Refining a nanobody against immunity protein Imm1

The target is immunity protein Imm1 from Saccharothrix.

Target sequence: MTATEHPSLWGEQTGQVTVDVTAYATPEDLTRLLLAANPATGAGVGRAWLLRAGVEDDLPTLAVGMRGEVGALEWIDHAGGGRFVPVDGLNPDWAEYFLWGGIDQGMPPRAELPVQRVLEAVSEFVRTGRRPTSVDWVPETA

Starting nanobody, numbered sequentially rather than by an antibody scheme: DVQLQESGGGLVQAGGSLRLSCAASGSISIFIIMGWWRQAPGKEREFVARINFSGHKKLADSVKGRFTISIDSAENTLALQMNRLKPEDTAVYYCFAINIRQYWGQGTQVTVSS

The predicted pose of the binder on its target:
């Protein structure tokens, strides 16, 4: 009777703010949901999700933002410490990206890229569970 | 599983200060965001402040200039320094942290008398 359910991007039913990418059969399954949730151009703020390849507390996180024609990426390495941003990111200052529940995650300088590059990185992360190689990463300076 | 425990609440006269602390049962380095929400009687929870682990801070407009949020990695605690307290700041203050889920403490009462 009950159909197999996909994990929610928003965590509304479970209270989760993270997305376990191992629950998606294909990258398109996830990237279509991100595109559907993409705020309208001109809204001024973005939406963010915290992607992980599993449920262990110390797994790396790919923080993903969508903000119309641009999105954002940040790689967070909890085990080794530190945060990483694209070397060629577009924004000079912190940008507002909200998680479900109204919490401003924030995306650091250089986190923003054209949205298609963000989706390419997400697709790679879904396939590999590893830091996307389609992005050249540098440490985020505080 | 992670547990958060607040301390430092109490009764203070308007204009006074309090420092809240939030201790985590595990290393706080696993959290992407930590922060504080508050709830006054009969009102919905309201955002107060958050800090991410790189040190970037966000505070609600109602507390900017009066409250400071910080992490002490050596003590494995999150702190909220509250200065120039007003009766409107009276609430239960909750520590929160985000990794896989939102984790919440039990809350600590802050009461500001006029």

All structures and outcomes here are computed, not measured, and real binding may differ.

1. Q: What do F53G, S54I and N99E do together? In the binder's CDR2, F53 and S54 only graze target R83. In CDR3, N99 hydrogen-bonds to target R52 and the backbone of D57. A: Predicted binding is reduced, so the start remains the reference. I54 packs against target R83, W94 and E140. E99 forms a salt bridge with target R52 but sits near the negative D57, where repulsion may offset the gain.

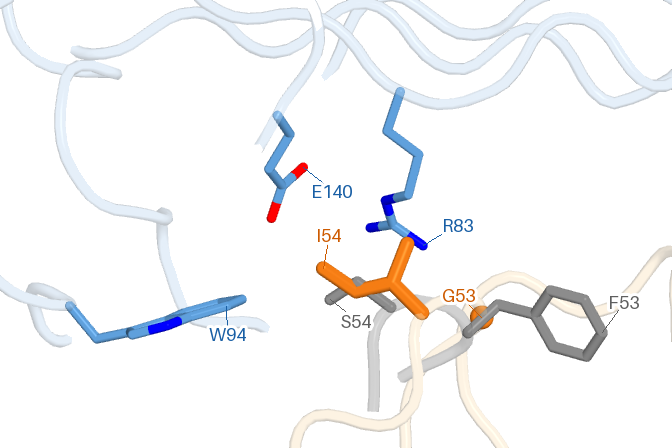
S54I and F53G near target R83, W94 and E140, with old side chains gray, new ones orange and target residues blue. These views use one predicted model apiece and draw its polar contacts as dashes; some don't hold up in repeat predictions, and the text doesn't count them.

2. Q: How does the binder take I33Q, H56Y and N99Y? I33, in CDR1, rests on target I103 and Q105, H56 lies against target W94, and N99 bonds to target R52 and D57. A: The design ranks lower. The model cannot place it reliably, leaving no contacts to explain why.

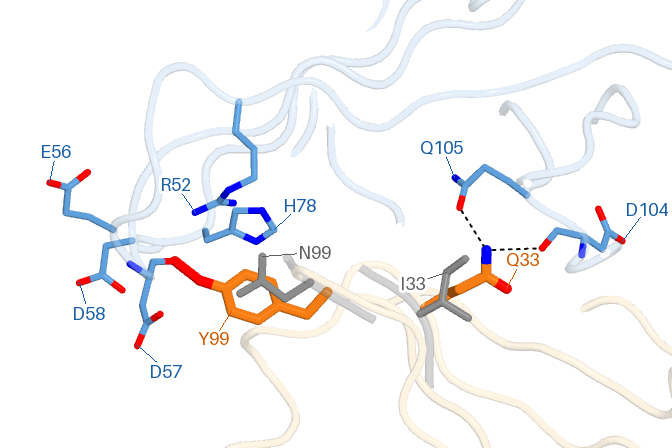
N99Y and I33Q with target R52, D57, D104 and Q105.

3. Q: What about N99S alone, shortening the side chain that bonds to target R52 and D57? A: Predicted binding is essentially unchanged, and the reference stays. Serine gives up both hydrogen bonds, while binder F53 and S54 settle against target I76 and R83. Either those bonds contribute little or the new packing compensates.

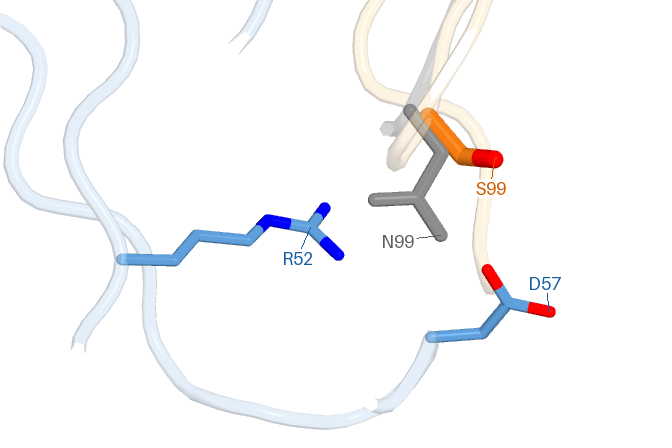
N99S beside target R52 and D57.

4. Q: What follows from H56Y with I100V? H56 touches target W94, while I100 in CDR3 lies against target D57 and bonds to T18 through its backbone. A: The predicted effect is negative. No dependable pose emerges, so the cause is unclear.

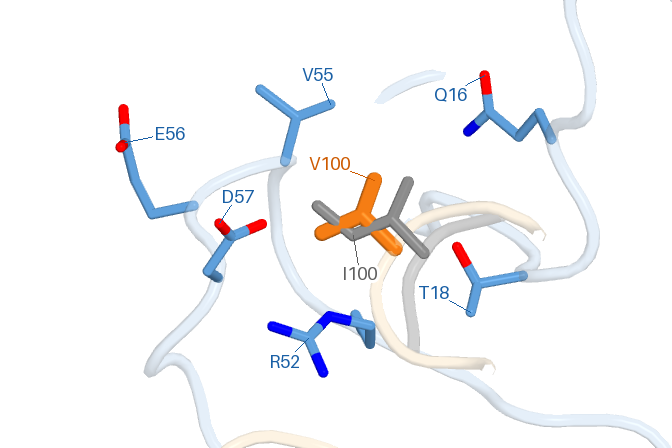
I100V near target T18, V55 and D57.

5. Q: How do I30T, F96M and I100M fare? I30 and I100 both touch target D57, their backbones bonding to H78 and T18 respectively, and F96 rests on target I103. A: Predicted binding is about unchanged, and the replacements are dropped. M96 still covers I103, and M100 keeps the backbone bond while reaching target R52 and V55. T30 drifts out of contact and N99 loses its hydrogen bonds, so gains and losses may cancel.

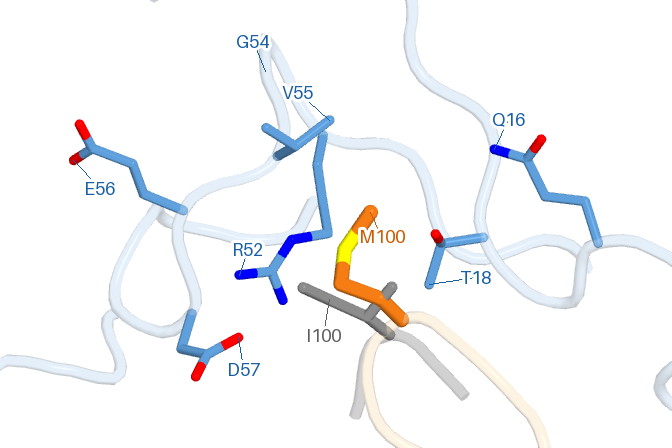
I100M among target T18, R52, V55 and D57.

6. Q: What comes of F31H, N52W and F96Y? F31 has no lasting contact, N52 in CDR2 touches target W94, and F96 sits on target I103. A: This version ranks far lower. Its placement is too uncertain to show which replacement is responsible.

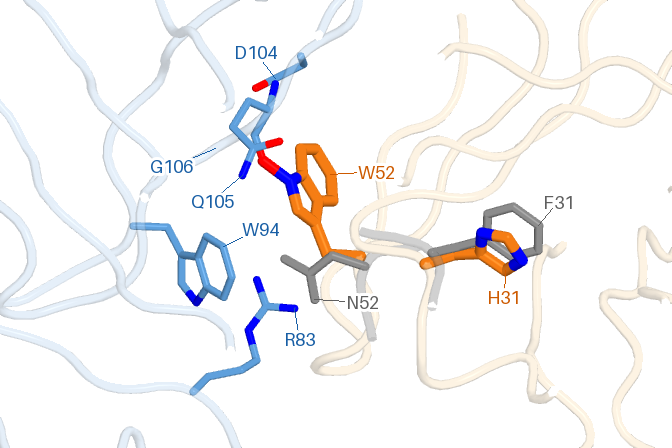
N52W and F31H with target R83, W94 and Q105.

7. Q: What does N52R do by itself, at the position against target W94? A: Predicted binding is greatly improved, and this becomes the reference. The arginine keeps the W94 contact, packs on target Q105, hydrogen-bonds to the G106 backbone and forms a salt bridge with E74. Its length and positive charge probably let it reach partners that asparagine cannot. That appears to outweigh some lost packing on target I103 and the loss of binder R50's salt bridge to D104.

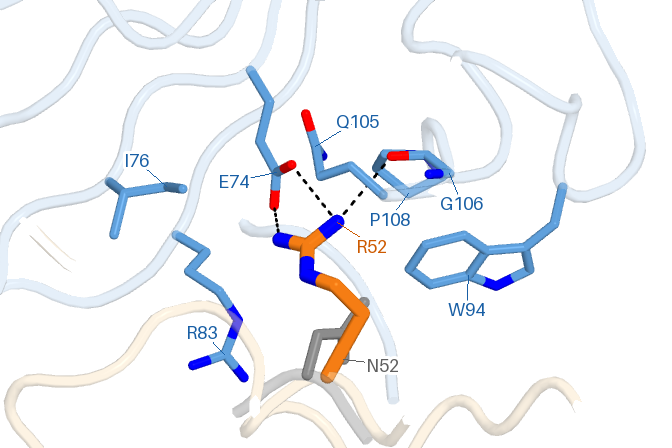
N52R with target E74, W94, Q105 and G106.

8. Q: Where do R52V, S54M and N99H lead? Binder R52 engages target E74, W94, Q105 and G106, S54 skims target R83, and N99 bonds to target R52 and D57. A: The predicted effect is strongly negative. V52 retains only W94, M54 finds no steady partner, and H99 holds D57 but not target R52. Losing the arginine's network is the likeliest cause.

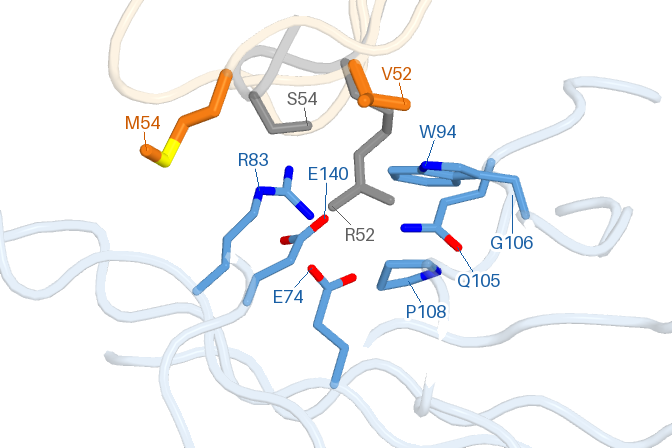
R52V and S54M near target E74, R83, W94 and Q105.

9. Q: What is the effect of S29G with R50K? S29 in CDR1 brushes target H78, and R50 in CDR2 hydrogen-bonds to the backbones of target D104 and Q105. A: Predicted binding is sharply reduced. G29 remains peripheral. K50 bonds to D104 and forms a salt bridge with it, but misses Q105. Charge alone may not substitute for arginine's broad hydrogen-bonding head, though S29G could also contribute.

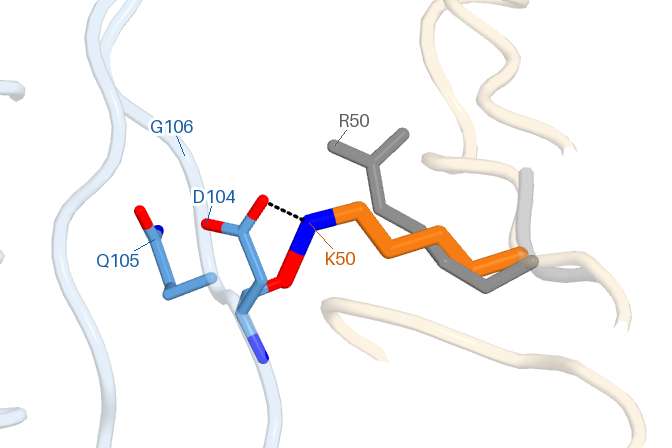
R50K beside target D104, Q105 and G106.

10. Q: And R50F alone, putting a ring where arginine bonds to the target's D104 and Q105 backbones? A: It ranks much lower. Phenylalanine lies against D104 but cannot donate hydrogen bonds from its side chain. This single replacement suggests that the site needs polar bonding more than bulk.

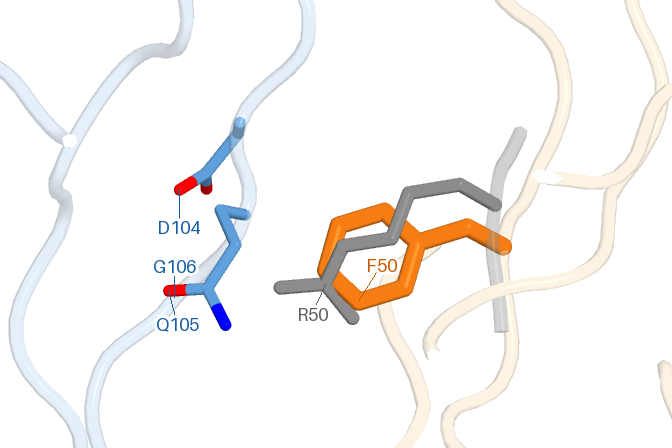
R50F beside target D104, Q105 and G106.

11. Q: How does the combination R50H, S54D and H56Y do? R50 bonds to target D104 and Q105, S54 lightly touches target R83, W94 and E140, and H56 leans on W94. A: Predicted binding is reduced. H50 bonds only to D104, and Y56 stays on W94. D54 pairs with target R83 but approaches the like-charged E74. Both that repulsion and the missing Q105 bond may count.

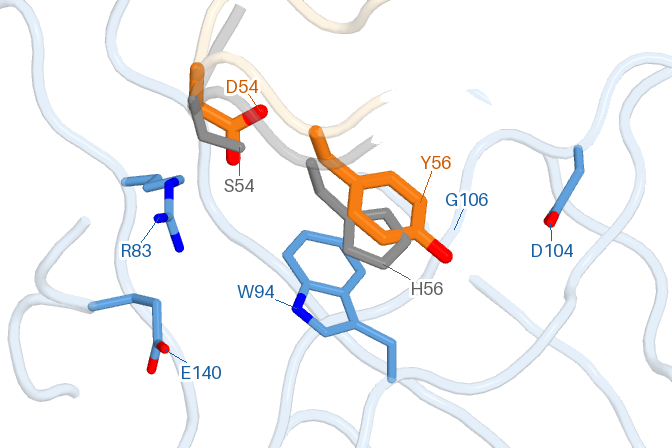
S54D and H56Y with target R83, W94 and E140.

12. Q: What happens with I30G, R52H and I100V? The backbones of I30 and I100 bond to target H78 and T18, I100 also touches target V55, and binder R52 spans target E74, W94, Q105 and G106. A: The design ranks far below the reference. Both backbone bonds survive, but H52 keeps only W94, probably being too short to do more. Binder R50 also loses its Q105 bond, and N99 its hydrogen bonds.

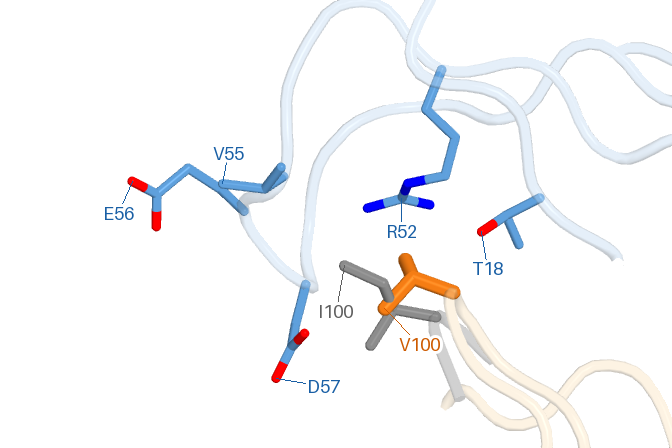
I100V near target T18, R52, V55 and D57.

13. Q: What results from I32L and R52N? I32 in CDR1 nestles among target L50, T61, I76 and H78, while binder R52 reaches target E74, W94, Q105 and G106. A: The predicted effect is heavily negative. L32 loses T61, and N52 makes only a hydrogen bond to the Q105 backbone. Undoing the gain from step 7 could account for this, so leucine's own effect is unknown.

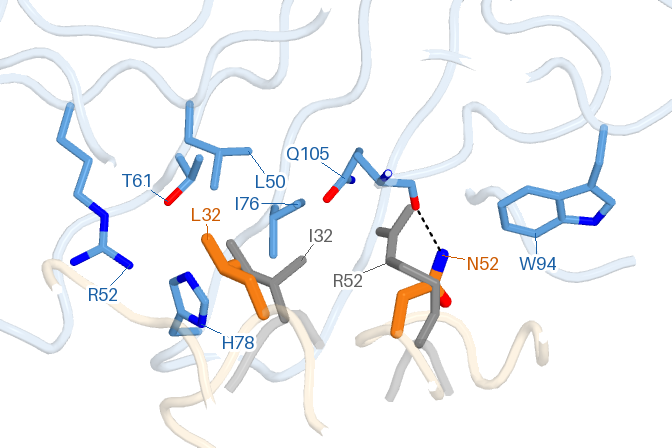
I32L and R52N with target L50, T61, I76, H78, W94 and Q105.

14. Q: How do I33H and S54D play out? I33 rests on target Q105, and S54 sits at the fringe of target R83, W94 and E140. A: The pair ranks lower. H33 hydrogen-bonds to Q105 and the D104 backbone, but D54 lands near target E74 and E140. An acid between two acids is a plausible penalty, as similar repulsion appears in step 11.

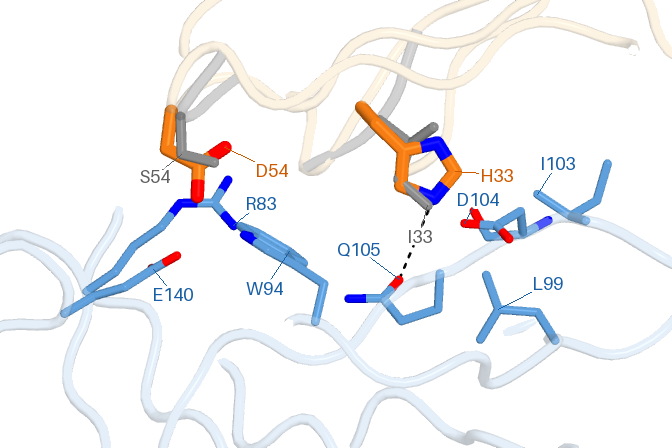
I33H and S54D with target R83, D104, Q105 and E140.

15. Q: What do S54G and I100N bring? S54 has only glancing contact around target R83, while I100 touches target V55 and bonds through its backbone to T18. A: Predicted binding is improved, making this the new reference. N100 pairs backbone to backbone with target V17. G54 hardly contacts anything, but neighboring F53 now packs on target I76 and R83. Glycine may let CDR2 settle closer, although the two replacements' effects cannot be separated.

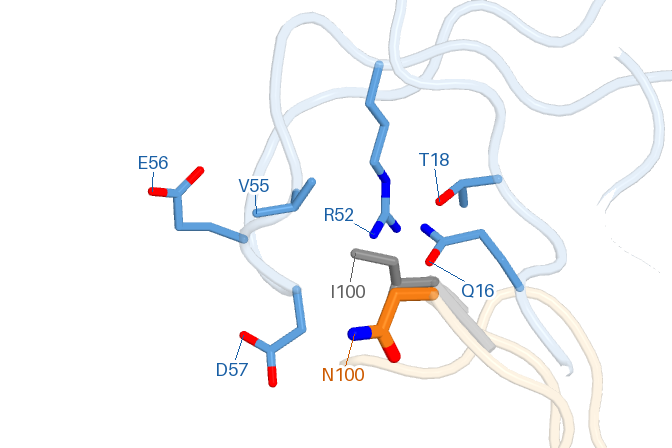
I100N near target Q16, T18 and V55.

16. Q: What about R50Q, H56F and R101S? R50 bonds to the target's D104 and Q105 backbones, H56 touches target W94, and R101 in CDR3 skims target T14 through V17. A: Predicted binding is greatly reduced. F56 and S101 make much the same contacts as before, but Q50 reaches only D104. Every replacement of R50 has lost the Q105 bond, making that the leading suspect.

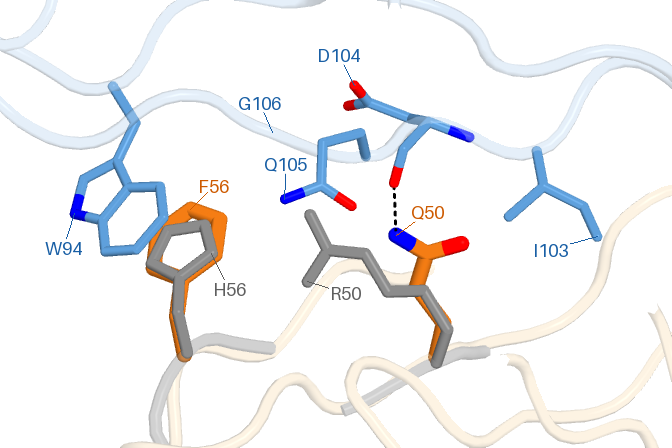
R50Q and H56F with target W94, D104 and Q105.

17. Q: What is the result of I28T, I33Q and I98F? I28 has no stable contact, I33 lies on target Q105, and I98 in CDR3 touches target V17. A: The design ranks higher, and all three carry forward into the reference. F98 spreads across target V17, L50 and L99, a hydrophobic patch that should suit a larger ring. Q33 hydrogen-bonds to the target's D104 backbone, and binder R50 regains its salt bridge there. T28 stays out of contact, so the other two are likelier contributors.

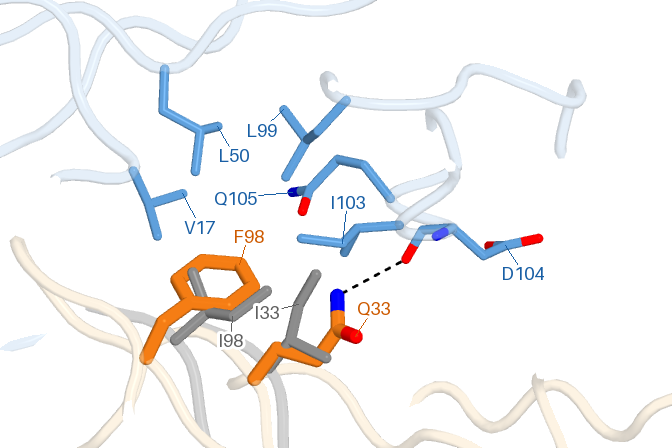
I98F and I33Q with target V17, L50, L99 and D104.

18. Q: What does Q102Y do? This CDR3 glutamine pairs backbone to backbone with target G15 and packs against G15, V17 and W100. A: The predicted effect is strongly negative, and the reference stands. Tyrosine touches target V17 and I103 but loses G15 and W100. Framework residue W37 also leaves target G102 and I103, and R50 loses its D104 backbone bond. The ring probably unseats this end of the loop.

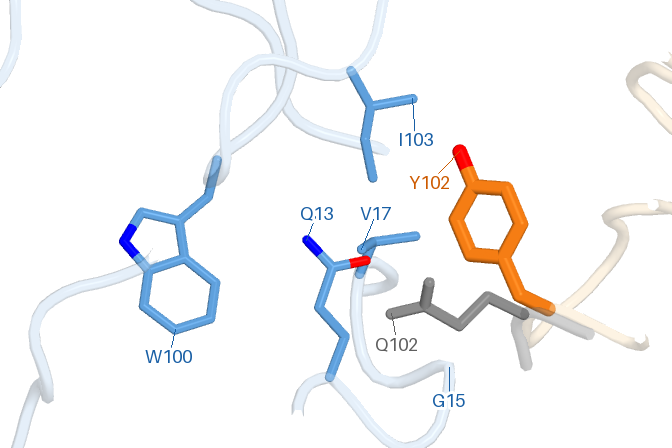
Q102Y among target G15, V17, W100 and I103.

The best design is the one from step 17. It carries I28T, I33Q, N52R, S54G, I98F and I100N, and ranks far higher than the start, with a confidently predicted interface.

Final sequence: DVQLQESGGGLVQAGGSLRLSCAASGSTSIFIQMGWWRQAPGKEREFVARIRFGGHKKLADSVKGRFTISIDSAENTLALQMNRLKPEDTAVYYCFAFNNRQYWGQGTQVTVSS

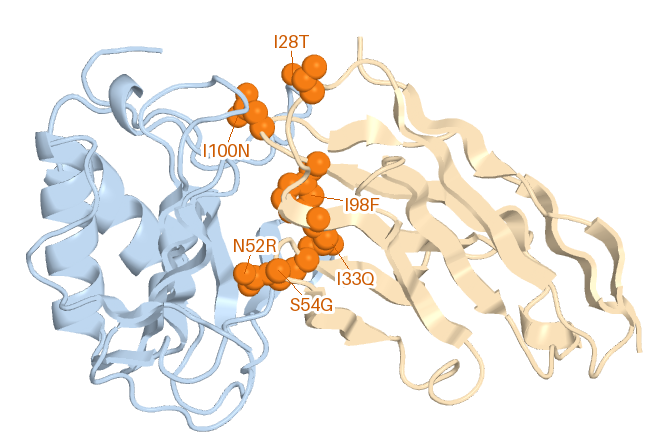
The final complex, with the target pale blue, the binder pale orange and side chains that differ from the start as orange spheres.

Above all, the predictions favor arginines at binder positions 50 and 52. R50 bonds to the target's D104 and Q105 backbones, while R52 links target E74, W94 and G106. Every design that gives up either ranks lower. In CDR3, they favor glutamine over tyrosine at 102, preserving backbone pairing with target G15.

With less certainty, because these arrive in groups, the predictions favor an aromatic at 98 for target V17, L50 and L99, asparagine at 100 along target V17 and T18, glutamine at 33 by target D104, and glycine at 54. Binder W37 and F96 cover target I103, F53 rests on target I76, and K58 forms salt bridges with target E96 and D104. Position 99 tolerates serine in the starting design.

The predictions suggest avoiding acids at 54, near target E74 and E140, and at 99, near target D57. Replacements of binder H56 appear only in lower-ranking designs, though none is tested alone.